Client: Which surface of this bacterial cold-shock protein does my 91-residue minibinder cover?
Target: MHTRVCVARGSRGRTHRIQHEVIKDMQYGTVKWFNDAKGFGFISPEDGSADVFVHFSAINAKGFRSLQEGQRVSYQLTQGPKGAQASEVTIAAEA
Starting binder: QHGGVFELRLNFRGTFYVLRADEASLEEVDRLFDIFIEAIIRGEGDREEFLREFERFYRFFRRIYRRNRNREFEELFRAFEYLYEFFLENR

Here is the predicted structure of the unmutated complex.
Amino acid sequence: MHTRVCVARGSRGRTHRIQHEVIKDMQYGTVKWFNDAKGFGFISPEDGSADVFVHFSAINAKGFRSLQEGQRVSYQLTQGPKGAQASEVTIAAEA
Amino acid sequence: QHGGVFELRLNFRGTFYVLRADEASLEEVDRLFDIFIEAIIRGEGDREEFLREFERFYRFFRRIYRRNRNREFEELFRAFEYLYEFFLENR
Repeated sequence: MHTRVCVARGSRGRTHRIQHEVIKDMQYGTVKWFNDAKGFGFISPEDGSADVFVHFSAINAKGFRSLQEGQRVSYQLTQGPKGAQASEVTIAAEA
Repeated sequence: QHGGVFELRLNFRGTFYVLRADEASLEEVDRLFDIFIEAIIRGEGDREEFLREFERFYRFFRRIYRRNRNREFEELFRAFEYLYEFFLENR
């Protein structure tokens, strides 16, 4: 029994959209710095890439939307016209 | 005339801002800082214009900070300086 891929006959581009949608924007990093008063800071990605801006509104935590230097976090990387930003930021377990 | 007040003149996203260094309060600087943060979050507007106005604000803020070395100004300025350096590294 194989998975049935519904391909529209005569549609030449549909099947390439079935190539697995891999969410590759979930990443891990360490909070480099966070300012509570202004509600923003930066994450240092674990892969060593450029720092990522994080705003408190992107923190996935109820009632405690702050980060501390050295905290390990998971996040989604978003590319904006003014640079990379983190979204869906969640405090991750210390390794 | 001479020895006049150092002024910040910004035209940011079609809004004109004028702050004088001898009259600028922490509250006014804090508000402008929030406006730049909002511009980053929304991602709208011309990048080159944003960077020019960002640099003008940084220089103005630094002058105010040099005159008002209290803890609140220092913390706010350090936050802004970090943000400014971020944009220098990601040009």

Consultant: It covers a strand face rich in aromatics, the target's W33, F40, F42, F53 and H55, with K32, K38, D51 and K82 around the rim. Binder helices 1 and 3 make most of the contacts. All structures and outcomes here are computed, not measured.

Client: Tell me whether I40Y with L83W leaves predicted binding better or worse than in the starting design.

Consultant: Far worse. The binder's I40 lies against the target's F53, with a backbone hydrogen bond to Q85, and L83 sits among the target's F40, F42 and F53. The variant has no reliable placement. Two large rings may overfill the interface, though neither can be blamed alone.

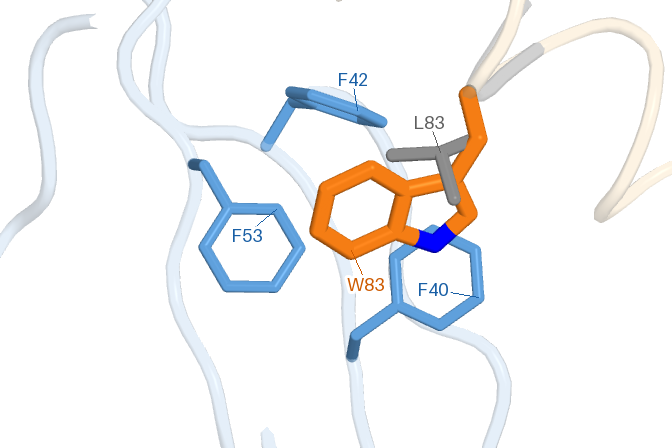
L83W overlaid on the earlier pose by the target's F40, F42 and F53, with the old side chain gray, the new orange and target residues blue. Only one of the repeated predictions is pictured each time, with dashes for its possible hydrogen bonds; a bond that most other predictions lack is treated as absent in the text.

Client: Before I order Y82Q, is it expected to hurt binding?

Consultant: No, it is essentially neutral. Y82, on binder helix 3, hydrogen-bonds to the target's K32 and rests on K32, W33 and F42. Glutamine keeps only W33, and the binder's A79 and F86 lose their holds on W33 and F53. The contacts don't explain why this costs so little. The start remains the working design.

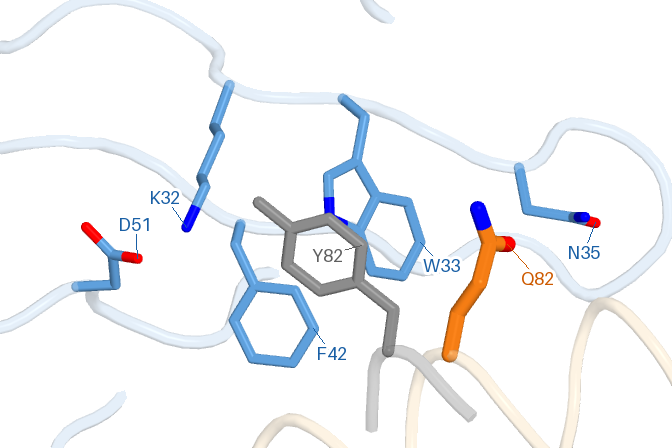
Y82Q near the target's K32, W33 and F42.

Client: Claim: I37K is a better predicted binder than the working design. Agree?

Consultant: Disagree; it is predicted to be far worse. I37, on helix 1, nestles against the target's K38 and F40, and with lysine no dependable pose emerges. Burying a positive charge beside another lysine is a likely cause.

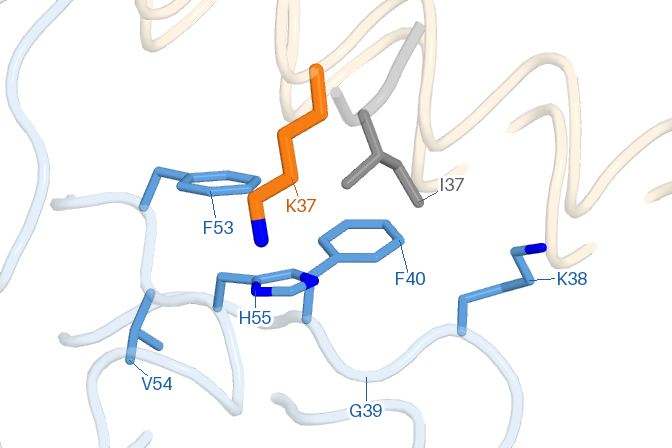
I37K overlaid on the earlier pose, near the target's K38, F40 and F53.

Client: True or false: L83N would favor binding in the prediction.

Consultant: False; it strongly disfavors it. Leucine touches three target phenylalanines, while the asparagine variant finds no convincing fit. An amide would probably give up water there without gaining hydrogen-bond partners.

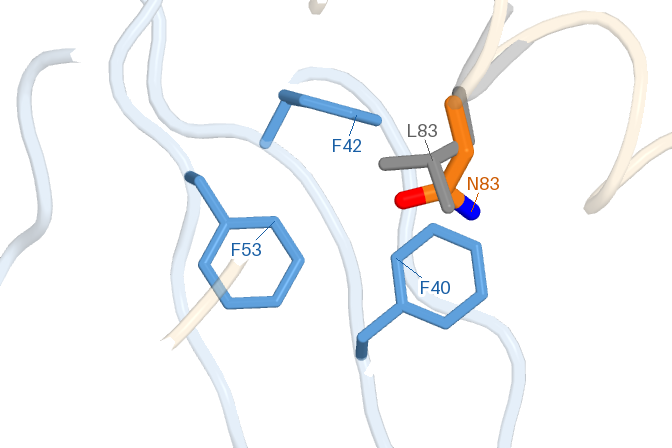
L83N overlaid on the earlier pose among the target's F40, F42 and F53.

Client: Does D30G with L83I leave modelled binding better or worse?

Consultant: Far worse, with no trustworthy pose. The binder's D30 holds the target's K38 through a salt bridge and a backbone hydrogen bond. Glycine removes the charge and may loosen helix 1, while isoleucine's branching may fit the phenylalanines poorly. Either could be responsible.

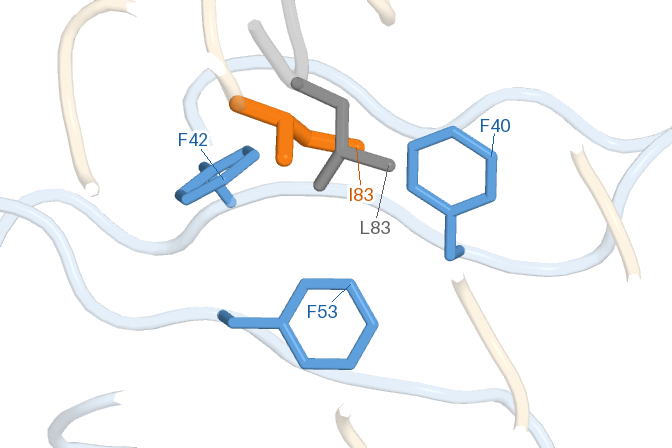
L83I beside the target's F40, F42 and F53.

Client: Would G45Y with F86V hurt predicted binding?

Consultant: Yes, it suffers. The binder's loop residue G45 grazes the target's K82; tyrosine makes no lasting contact, and neighboring E44 loses its backbone hydrogen bond to K82. On helix 3, F86 spans the target's F42 and F53, but valine reaches only F42. Lost aromatic coverage is plausible, though the replacements aren't separated.

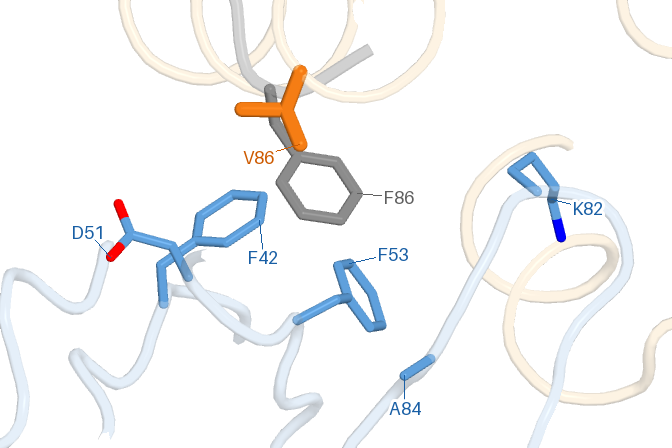
F86V near the target's F42, D51 and F53.

Client: I claim D34L improves predicted binding. Do you agree?

Consultant: No, it comes out worse. D34, on helix 1, forms a second salt bridge to the target's K38. Leucine cannot pair with that charge, and the pose becomes uncertain, suggesting the bridge helps locate the helix.

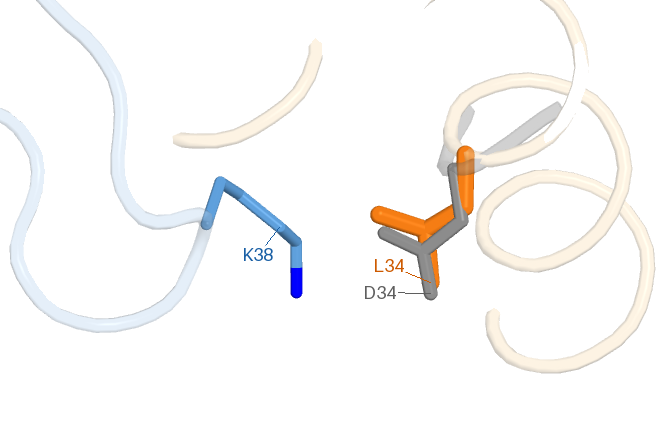
D34L beside the target's K38.

Client: True or false: F86W is predicted to favor binding.

Consultant: True, and by a large margin. Tryptophan keeps the contacts with the target's F42 and F53, extends to D51 and G83, and hydrogen-bonds to the D51 backbone. Its broader ring and NH donor seem well suited to where the aromatic patch meets a polar edge. F86W joins the working design.

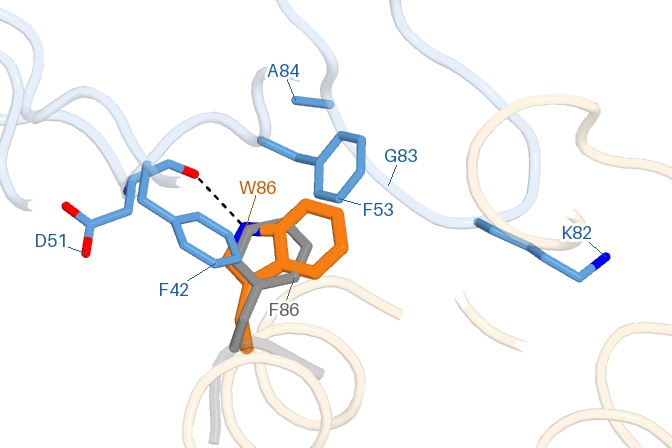
F86W among the target's F42, D51, F53 and G83.

Client: From there, is F33M with Y82Q predicted to bind better or worse?

Consultant: Far worse. Methionine at binder position 33 retains phenylalanine's contacts with the target's K38 and F40. Y82 now hydrogen-bonds to both K32 and D51, and glutamine loses those bonds and F42, keeping only W33. W86 gains a contact with the target's A84. Tyrosine may matter more alongside W86, but F33M could contribute too.

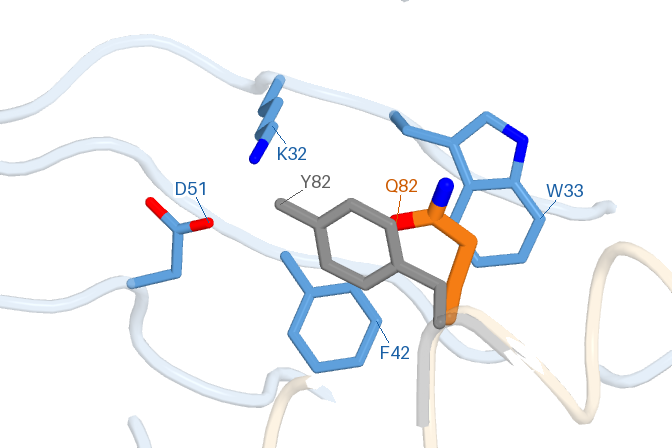
Y82Q with the target's K32, W33, F42 and D51.

Client: Before I37V with Y82Q goes on the order sheet, does it hurt modelled binding?

Consultant: Yes, badly. Valine keeps the target's F40 but no longer reaches K38, and glutamine again retains only W33. Y82Q is common to both large drops with W86 present, which casts suspicion on it without isolating it.

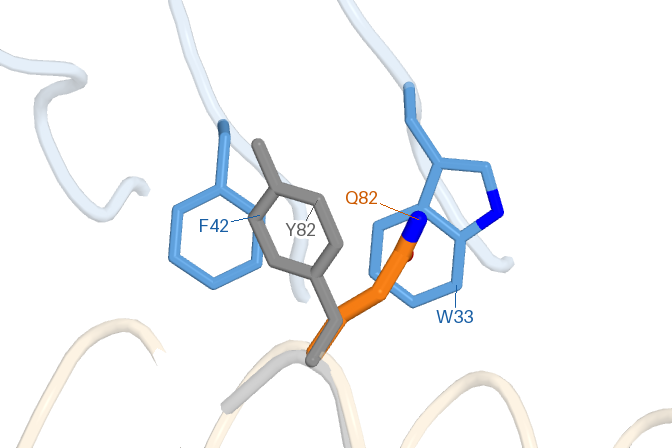
Y82Q by the target's W33 and F42, with the old binder overlaid on the new pose.

Client: Claim: D46R beats the working design in predicted binding. Agree?

Consultant: Disagree; they are about equal. Neither aspartate nor arginine at this binder loop position holds any persistent target contact, which fits the charge reversal making little difference. It is not kept.

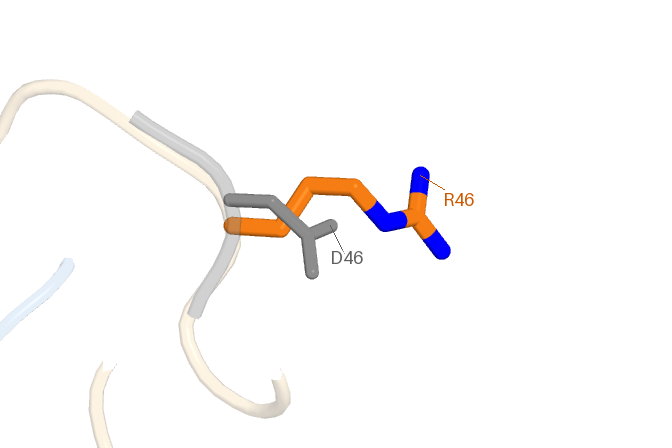
D46R, with no target residue near enough to draw.

Client: True or false: I41S with G45W would favor computed binding.

Consultant: False; it is about unchanged. Serine on helix 1 touches the target's F53 and H55, as isoleucine does. Tryptophan preserves the backbone hydrogen bond that G45 now makes to the target's K82, although E44 loses its own. Both positions appear tolerant, unless the effects cancel.

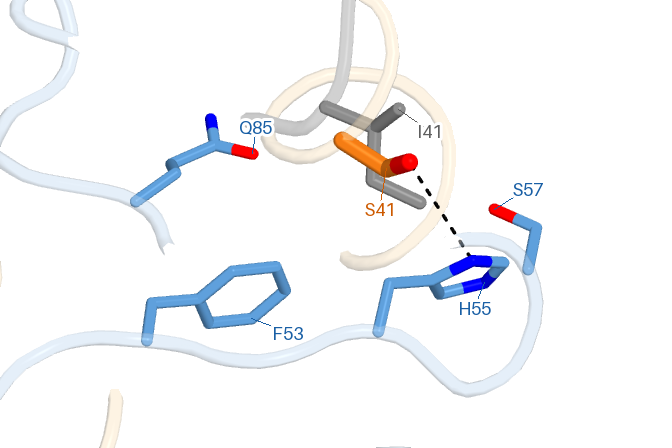
I41S near the target's F53 and H55.

Client: Does E75S make predicted binding better or worse?

Consultant: Neither. On binder helix 3, glutamate and serine alike only brush the target's N35, so there seems little to gain or lose. The working design still carries only F86W.

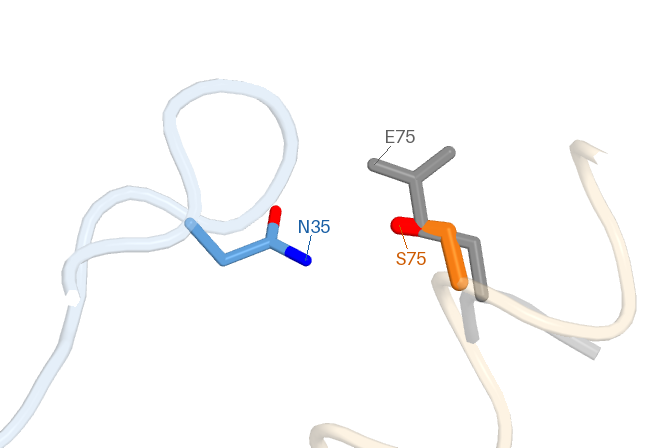
E75S beside the target's N35.

Client: If I order A21R with D46R, should I expect binding to suffer?

Consultant: No, the pair is predicted to help. Neither binder loop position has a steady target contact before or after, so contacts don't explain it. D46R alone is neutral, which points to A21R or the combination, perhaps through overall charge or loop shape. Both enter the working design.

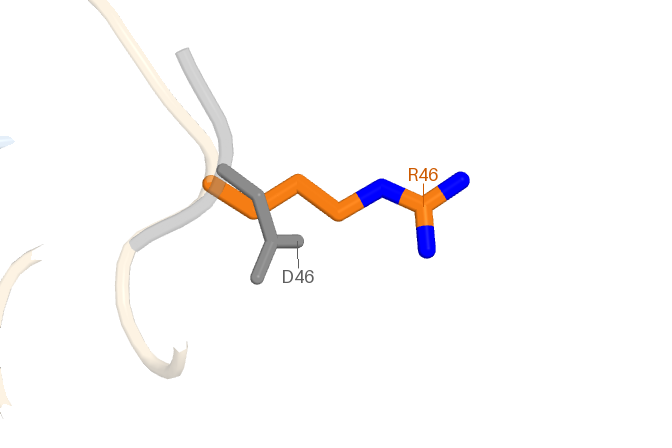
D46R, with no target residue within drawing range.

Client: Claim: I37V with G45I gives a better predicted binder. Agree?

Consultant: Disagree; it is worse. Valine retains the target's F40 and drops K38. Isoleucine keeps position 45's backbone bond to the target's K82, while E44's disappears. That bond also vanishes in the neutral G45W round, so its loss alone is an unlikely explanation.

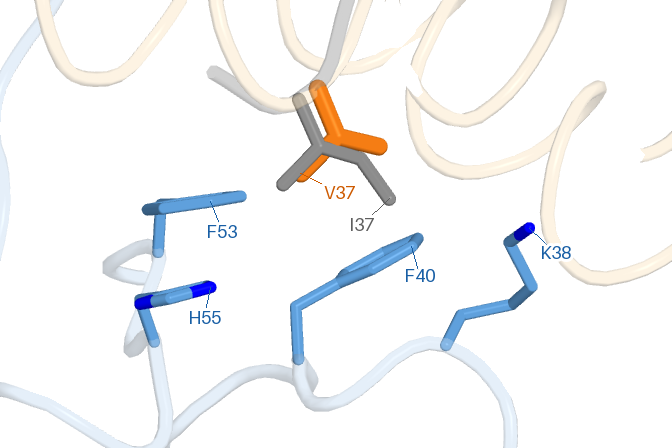
I37V near the target's K38 and F40.

Client: True or false: W86S would favor binding in the model.

Consultant: False; it is far worse. Serine keeps only the target's F42, giving up D51, F53, G83 and the backbone hydrogen bond. The pose shifts, and the binder's Y82 lets go of K32 and D51. The big ring apparently steadies its neighbor as well.

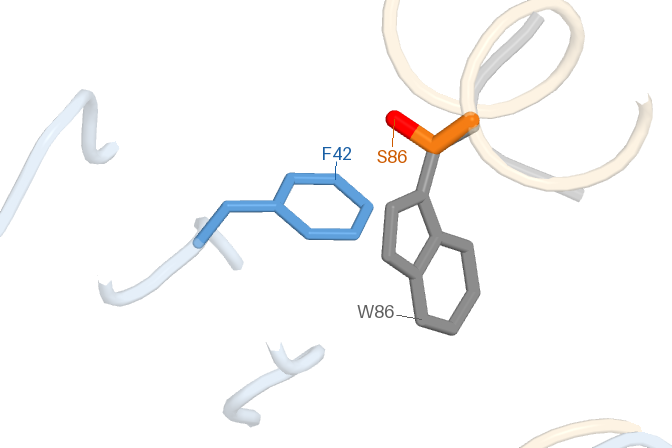
W86S by the target's F42, with the old binder overlaid on the new pose.

Client: Is I37V by itself better or worse for predicted binding?

Consultant: Neither; it looks about equal. Valine again loses the target's K38 but stays on F40, so a smaller hydrophobic group seems sufficient. This suggests that the drop with G45I comes from that replacement or the pairing. I37 stays.

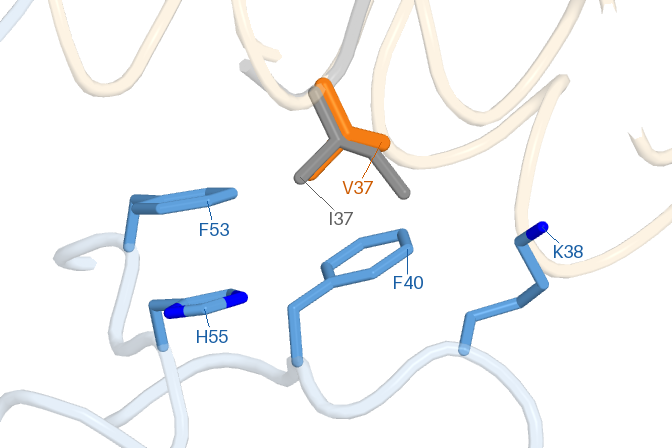
I37V with the target's K38, F40, F53 and H55.

Client: Which design is best overall?

Consultant: The one carrying A21R, D46R and F86W, predicted to bind far better than the start, with a confidently modelled interface.
Final binder: QHGGVFELRLNFRGTFYVLRRDEASLEEVDRLFDIFIEAIIRGEGRREEFLREFERFYRFFRRIYRRNRNREFEELFRAFEYLYEWFLENR

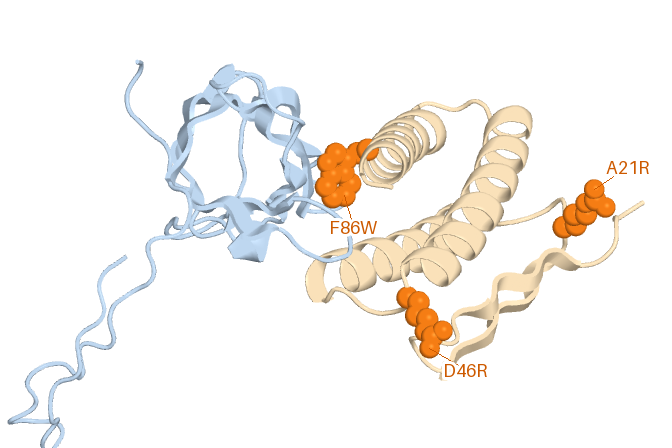
The final complex, with the target pale blue, the binder pale orange and side chains that differ from the start as orange spheres.

Client: So what does this target want from a binder?

Consultant: The predictions favor hydrophobic cover for its F40, F42 and F53, with polar partners at the rim. On the binder, that means leucine at 83, isoleucine or valine at 37, and tryptophan at 86, which also bonds to the target's D51 backbone. With W86, tyrosine looks safest at 82, linking the target's K32 and D51. The target's K38 is best met by aspartate at binder position 34, and probably at 30, with F33 alongside. Binder positions 41 and 75 appear forgiving, and the arginines at 21 and 46 help as a pair for unclear reasons.

The predictions disfavor lysine at 37, asparagine at 83, leucine at 34 and small side chains at 86. Enlarging 40 and 83 together also fares poorly, and isoleucine at 83 or 45 is suspect, though each appears only in a pair.